The target is ribosomal protein S13 from Endopterygota: MKAMGLAPDLPEDLYYLIKKAVAMRKHLERNRKDKDSKFRLMLVESRIHRLTRYYKTKSVLPPNWKYESSTASALVA

The starting antibody Fv, with its heavy chain (HC) and light chain (LC) each numbered sequentially: VH: EVKLDETGGGLVQPGRPMKLSCVASGFEFTIYTMNWVRQSPEKGLEWVAQITHILFGLETYYSDSVKGRFTISRDDSKSSVYLQMNNLRVEDMGIYYCTGSNFGREYWGQGTSVTVSS VL: DVVMTQTPLSLPVSLGDQASISCRSSQSVLARNGTNYLRWYLQKPGQSPKVLIYKASNRASGVPDRFSGSGSGTDFTLKISRVEAEDLGVYFCSQGLYYPITFGGGTKLEIK

In silico complex, binder last:
């Protein structure tokens, strides 16, 4: 069996959370001692993982899809 | 304003190569799956190739009629998608559209004409 | 390959009439997640296709509510409740569940 649609759509809410997390990681590269931002990043990434599980149970995302911060860093210039 | 701008079409002899380019603006190109679709009077609209976006692995897919001859690629830093067409045949001629989609949004370029003639 | 068959090939109408276009697929385009991967497009003369309906029944942004899509599986219908001059052109359906992505042959909506 082939692909679904023109490829699975990345849900918009998940995309914005990922974009936010990547921007926060870039900030932390320059501000390694910013503990408040480090904590907030952990919260955003926790939300990403929960939303990913939700979309996998709804068959919106492929069952083997994973958020990877290294791959996602290309979203922020 | 959303824009997809195809270039690179023209007249080419059978067996020769040609490369199409498509430059995008006005939307978040990096999360759009991109396709090339061609249109001819004989075959109507015909899907040619697809490349997914970075978060889905930049996977490529091809119609059987072009597999092995055509290569789709993208450069997210330039908001561009490309179609390298090798060993062109008369049946490949038509108007080539660049199209991108994500979750209910779909954009098409104006098209670039490809004529394959001796 | 999934064959998309549109009827009629030509649909002459008077302005203000309802128009109905049928699209049938040789295989179901209903995915396991309950989504029909079926799109409708309008191509006006000299223009590229523009999406009207995605996922069989969802209107794309900026598409007037006189356009509606319905159906599931293999049988789909596009309806235009009150045809306006700007609606004239060729309508295509397309399935996106299976590779290769395939299109119907088109239905020309024209004035009587």
């Amino acid at each position: 069996m082939k692909a679904m649609g023109l490829a699975p759509d990345l849900p918009e809410d998940l995309y914005y959370l990922i974009k936010k997390a990547v921007a926060m990681r870039k900030h932390l590269e320059r501000n390694r001692k910013d503990k408040d931002s480090k904590f907030r990043l952990m919260l955003v990434e926790s939300r990403i993982h929960r939303l990913t599980r939700y979309y996998k149970t709804k068959s919106v995302l492929p069952p083997n899809w994973k958020y990877e911060s290294s791959t996602a860093s290309a979203l922020v210039a | 304003e959303v824009k997809l701008d195809e270039t690179g079409g023209g007249l080419v002899q059978p067996g020769r190569p040609m490369k199409l380019s498509c430059v995008a603006s006005g939307f978040e190109f990096t999360i759009y799956t991109m396709n090339w679709v061609r249109q001819s009077p004989e075959k109507g609209l015909e899907w040619v190739a697809q490349i997914t976006h970075i978060l889905f692995g930049l996977e490529t897919y091809y119609s059987d009629s072009v597999k092995g001859r055509f290569t789709i690629s993208r450069d997210d830093s330039k908001s561009s998608v490309y179609l390298q067409m090798n060993n062109l045949r008369v049946e490949d001629m038509g108007i080539y559209y660049c199209t991108g989609s994500n979750f209910g949004r779909e954009y098409w370029g104006q098209g670039t004409s490809v004529t394959v003639s001796s | 390959d999934v064959v998309m068959t549109q009827t009629p090939l030509s649909l002459p109408v008077s302005l203000g009439d309802q128009a109905s276009i049928s699209c049938r697929s040789s295989q179901s385009v209903l995915a396991r997640n309950g989504t029909n991967y079926l799109r409708w497009y309008l191509q006006k003369p000299g223009q590229s296709p523009k999406v009207l309906i995605y996922k069989a029944s969802n209107r794309a942004s900026g598409v007037p509510d006189r356009f509606s899509g319905s159906g599931s599986g293999t049988d789909f219908t596009l309806k235009i409740s009150r045809v306006e001059a700007e609606d004239l052109g060729v309508y295509f359906c397309s399935q996106g569940l299976y590779y290769p992505i395939t299109f119907g042959g088109g239905t020309k909506l024209e004035i009587k």

Every structure and binding outcome described here is computed, not measured.

## Design 1: LC Y99S

LC Y99, in CDR-L3, rests against target A3. What happens when it shrinks to serine?

Prediction: Affinity is higher, and this design becomes the incumbent. Serine only grazes A3, while HC F103 gains target L10 and HC F56 loses target D9. Removing the ring may let the target's N-terminal stretch settle more comfortably.

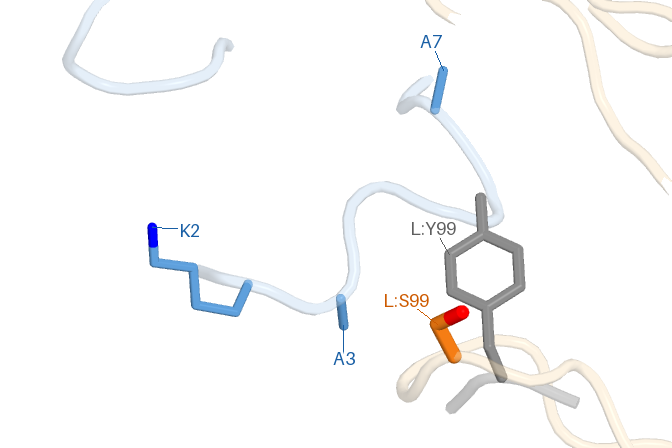
LC Y99S near target K2, A3 and A7, with the old side chain gray, the new one orange and target residues blue. Dashes in these pictures mark polar contacts in a single prediction; the description keeps to bonds found in a majority of the models.

## Design 2: HC F103R

HC F103, in CDR-H3, lies against target L10, E12 and Y15. How does arginine compare?

Prediction: Affinity is much lower, and the complex cannot be modelled reliably. Arginine could in principle pair with E12, but L10 and Y15 probably need a nonpolar partner.

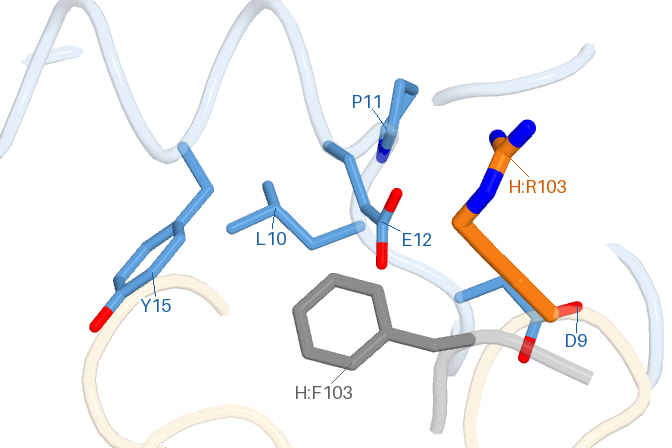
HC F103R with target D9, L10, E12 and Y15.

## Design 3: HC I31L + HC L55W + LC L97S

HC I31 contacts target Y15. HC L55 touches target A72 and L75, and its backbone hydrogen-bonds to W65. LC L97 brushes target A3. What do these substitutions do together?

Prediction: Much lower affinity results, with no dependable pose. Tryptophan may crowd the site that leucine fills, but no single substitution can be blamed.

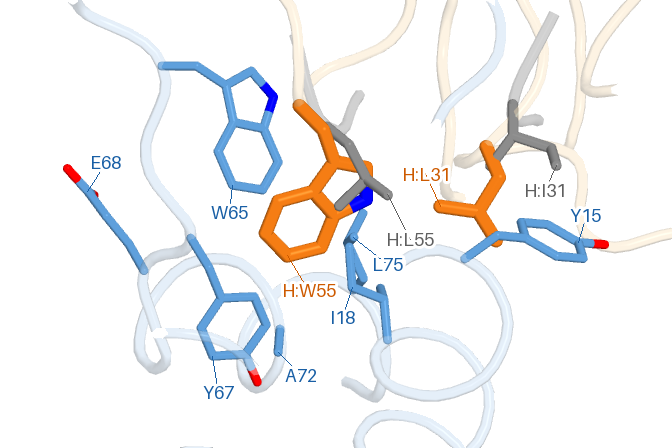
HC L55W and HC I31L with target Y15, W65, A72 and L75.

## Design 4: LC L97F

LC L97 makes only glancing contact with target A3. Does an aromatic ring change anything?

Prediction: Affinity is about the same, so the incumbent stays. F97 lies against A3 and forms backbone hydrogen bonds with target M4 and G5. These added contacts bring no evident gain.

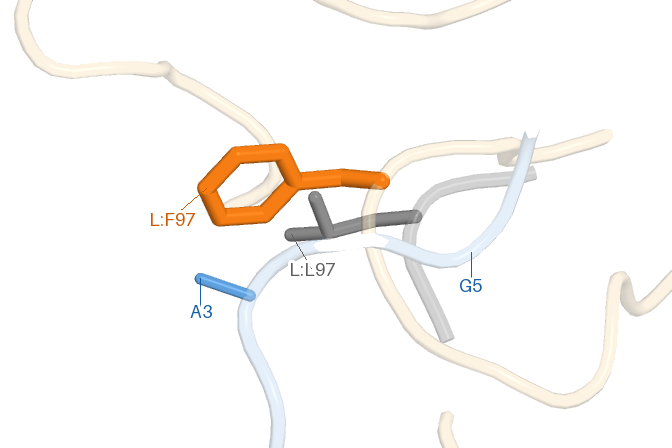
LC L97F beside target A3 and G5.

## Design 5: HC T30I

HC T30, in CDR-H1, just reaches target L75. What does isoleucine do here?

Prediction: This design has higher affinity and becomes the incumbent. I30 sits against target A74 and L75. Trading a hydroxyl for more hydrocarbon probably suits this nonpolar patch of helix.

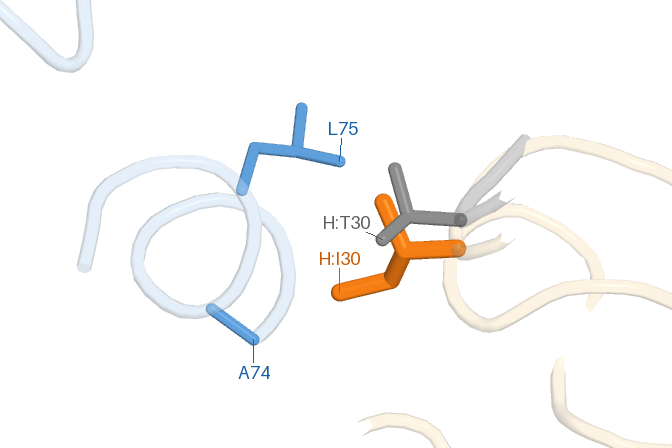
HC T30I beside target A74 and L75.

## Design 6: HC N102Q + LC Y98Q + LC S99F

HC N102 hydrogen-bonds to the backbone of target L10. LC Y98 contacts target M1, and LC S99 skims M1 and K2. How does the combination fare?

Prediction: Affinity is essentially unchanged, and nothing is kept. Q102 retains the hydrogen bond and also lies against target D9 and L10. Q98 grazes target A3 and G5, while F99 contacts A3, M4 and G5. The substitutions may be individually neutral or may offset one another.

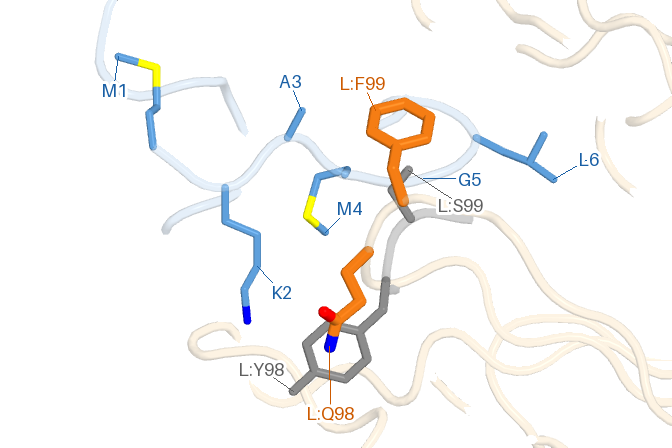
LC S99F and LC Y98Q along target M1 to L6.

## Design 7: LC Q27V

LC Q27, in CDR-L1, has no lasting contact with the target. Does valine make a difference?

Prediction: There is no real change in affinity, and the incumbent stands. Valine makes no lasting contact either, so the position probably lies outside the interface.

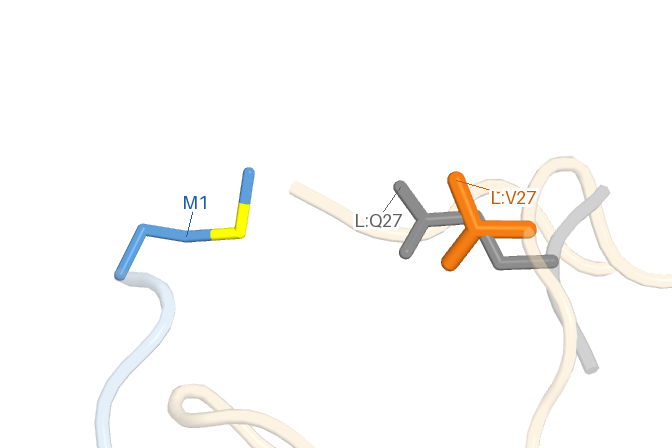
LC Q27V shown with target M1.

## Design 8: HC L55G + HC F103Y + LC Y98I

In the incumbent, HC L55 touches target I18, A72 and L75 and bonds through its backbone to W65. HC F103 meets target L10, E12 and Y15, and LC Y98 meets target M1. What follows from replacing all three?

Prediction: Affinity is far lower, and no trustworthy pose emerges. Glycine removes a hydrophobic side chain, and tyrosine brings a hydroxyl to a largely nonpolar contact. Either could hurt, but their effects cannot be separated from that of Y98I.

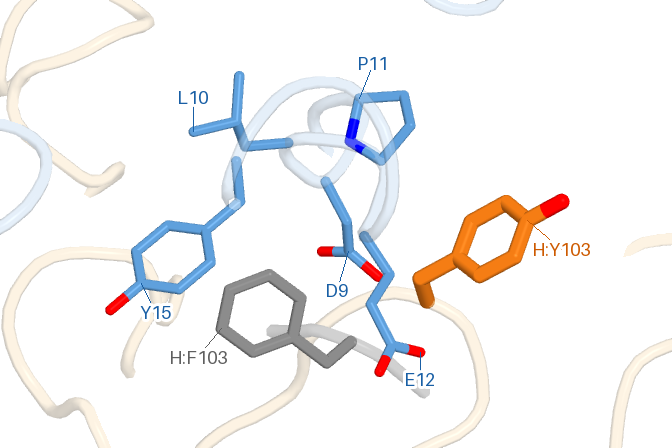
HC F103Y with target D9, L10, E12 and Y15.

## Design 9: LC S99F

LC S99 lightly touches target M1 and K2. What does phenylalanine do on its own?

Prediction: Alone, it gives much lower affinity. F99 contacts target A3, M4 and G5. HC F56 loses target L10, which HC H53 picks up, and HC F103 trades target L10 and E12 for D9. As with the original tyrosine, a ring here seems to disturb the heavy chain's fit. The other substitutions in design 6 apparently compensate for it.

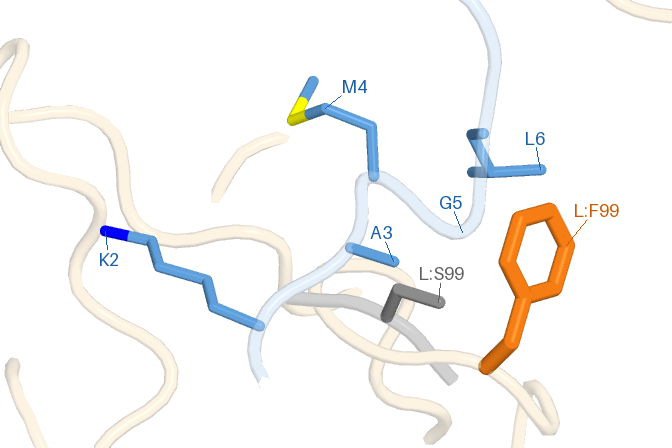
LC S99F along target K2 to L6.

## Design 10: LC Y98Q

LC Y98 leans on target M1. What does glutamine do on its own?

Prediction: Affinity is higher, making this the incumbent. Q98 contacts target K2. In CDR-L1, LC L30 gains target M1, LC A31 gains M4, and LC R32 hydrogen-bonds to the M1 backbone. HC I30 loses target A74, and LC I101 loses L6. The slimmer side chain may free the target's N-terminus to approach CDR-L1.

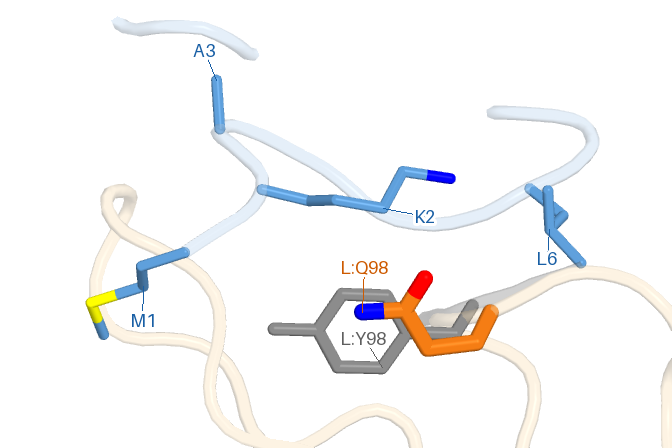
LC Y98Q near target M1, K2, A3 and L6.

## Design 11: HC G104S

The backbone of HC G104, in CDR-H3, hydrogen-bonds to target D9. What comes of adding a serine side chain?

Prediction: The design has lower affinity and is dropped. Serine keeps the backbone bond and adds its own to D9, but the pose shifts. HC I30 regains target A74, while LC L30, A31 and R32 lose their hold on target M1 and M4. The rearrangement likely costs more than the new bond provides.

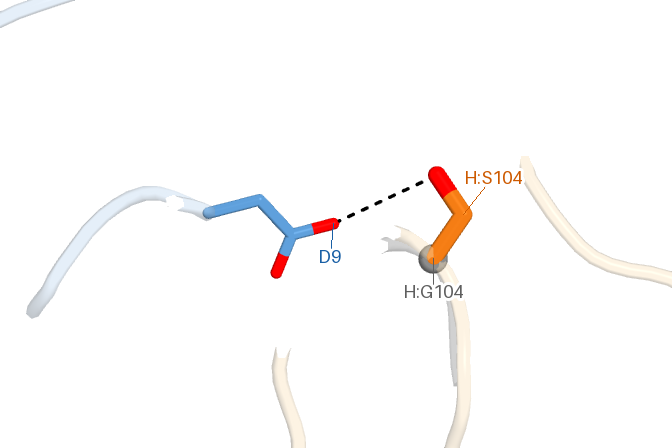
HC G104S beside target D9.

## Design 12: HC N102Q + LC A31G + LC L97N

HC N102 bonds to the backbone of target L10, and LC A31 touches target M4. LC L97 contacts target K2, including through a backbone hydrogen bond. What is the joint effect?

Prediction: Higher affinity makes this design the incumbent. Q102 keeps its bond and adds packing against target D9 and L10. G31 has no lasting contact, N97 just brushes target L6, and LC L30 and R32 release target M1. HC W47 and Q50 now meet target G5, with Q50 bonding to its backbone. A closer fit to the heavy chain may explain the gain, though no substitution can be credited alone.

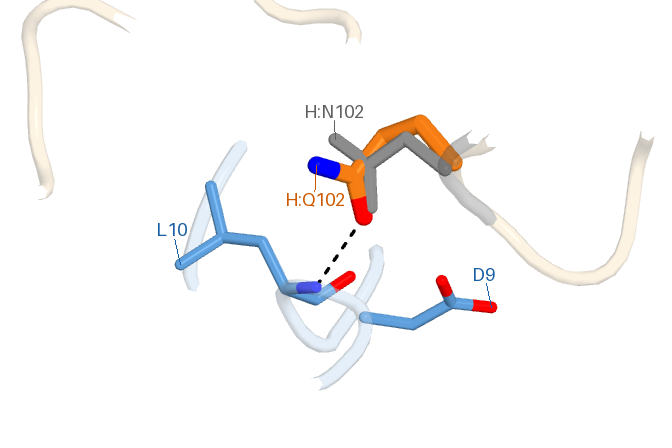
HC N102Q beside target D9 and L10.

## Design 13: HC F56W

HC F56, in CDR-H2, nestles among target P8, L10, L61, P62 and W65. How does a larger ring fare?

Prediction: Affinity is lower, so phenylalanine stays. Tryptophan keeps those neighbors, adds target A7 and bonds to the P8 backbone. However, HC Q50 and LC N33 lose their bonds to the backbones of target A7 and S59, respectively, and HC Q102 no longer packs against L10. The extra bulk probably nudges the surrounding contacts apart.

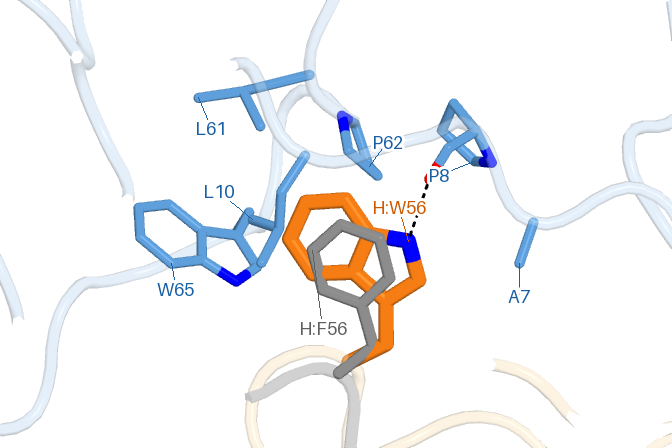
HC F56W among target A7, P8, L10, L61, P62 and W65.

## Design 14: HC S101N

HC S101, in CDR-H3, is in faint contact with target D9. What does asparagine change?

Prediction: Affinity stays about level, and the incumbent remains. N101 hydrogen-bonds to D9, which may merely replace a bond to water.

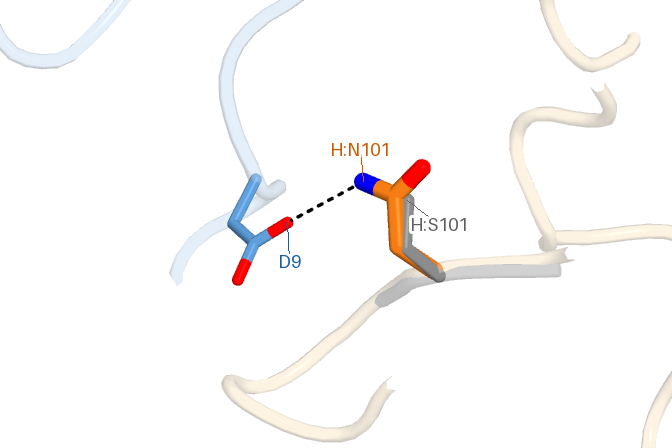
HC S101N beside target D9.

## Design 15: LC S99L

LC S99 now touches target M4 and L6 and hydrogen-bonds to the M4 backbone. How does leucine compare?

Prediction: With leucine, affinity is lower, and serine is retained. L99 contacts target G5 instead. HC W47 and Q50 lose their packing against G5, and Q50 loses its bond to the target A7 backbone. Leucine lacks serine's hydroxyl and, like the aromatic rings, seems to crowd this stretch.

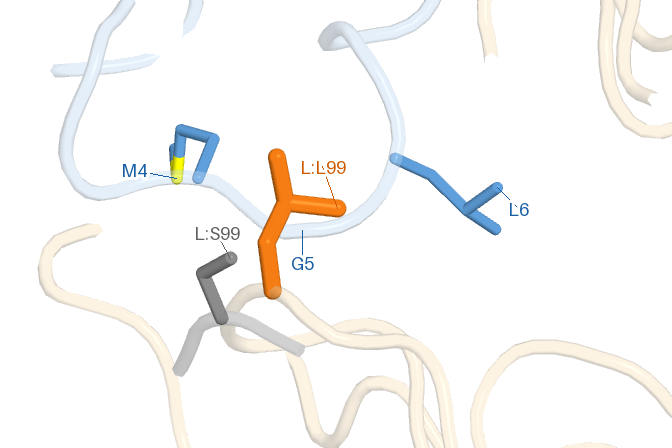
LC S99L beside target M4, G5 and L6.

## The final design

Design 12 is the best overall, with much higher predicted affinity than the start and a confidently modelled interface. It carries HC T30I + HC N102Q + LC A31G + LC L97N + LC Y98Q + LC Y99S.

Its sequence: VH: EVKLDETGGGLVQPGRPMKLSCVASGFEFIIYTMNWVRQSPEKGLEWVAQITHILFGLETYYSDSVKGRFTISRDDSKSSVYLQMNNLRVEDMGIYYCTGSQFGREYWGQGTSVTVSS VL: DVVMTQTPLSLPVSLGDQASISCRSSQSVLGRNGTNYLRWYLQKPGQSPKVLIYKASNRASGVPDRFSGSGSGTDFTLKISRVEAEDLGVYFCSQGNQSPITFGGGTKLEIK

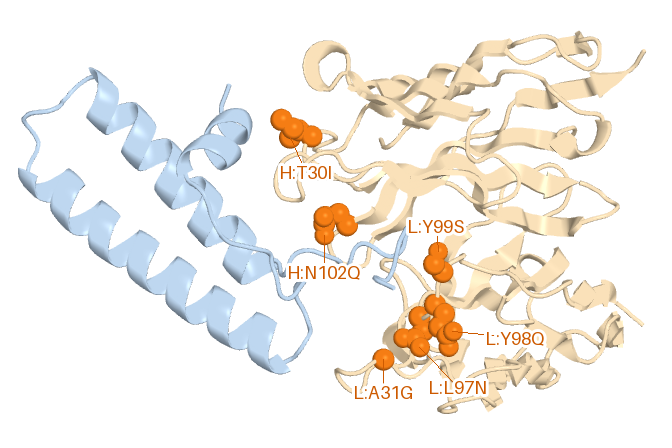
The whole final complex, with the target pale blue, the binder pale orange and side chains that differ from the start as orange spheres.

## What this target wants

The predictions favor nonpolar side chains on the target's hydrophobic surfaces: phenylalanine at HC 56 among target P8, L10, L61, P62 and W65, phenylalanine at HC 103 against target L10 and Y15, and isoleucine at HC 30 against target L75. HC L55 and I31 extend this packing, though neither is tested alone.

In the models, polar contacts secure the rest. HC Q50, HC Q102, LC N33 and LC S99 bond to the target's backbone, the backbones of HC F103 and G104 hold target D9, and HC E28 forms a salt bridge with target K19. Beside the target's N-terminus, the predictions favor small, polar serine at LC 99 and glutamine over tyrosine at LC 98.

They disfavor bulk at LC 99, arginine at HC 103, tryptophan at HC 56 and serine in place of glycine at HC 104. Extra hydrogen bonds to target D9 bring no predicted gain, and a new contact is best judged by what it displaces elsewhere.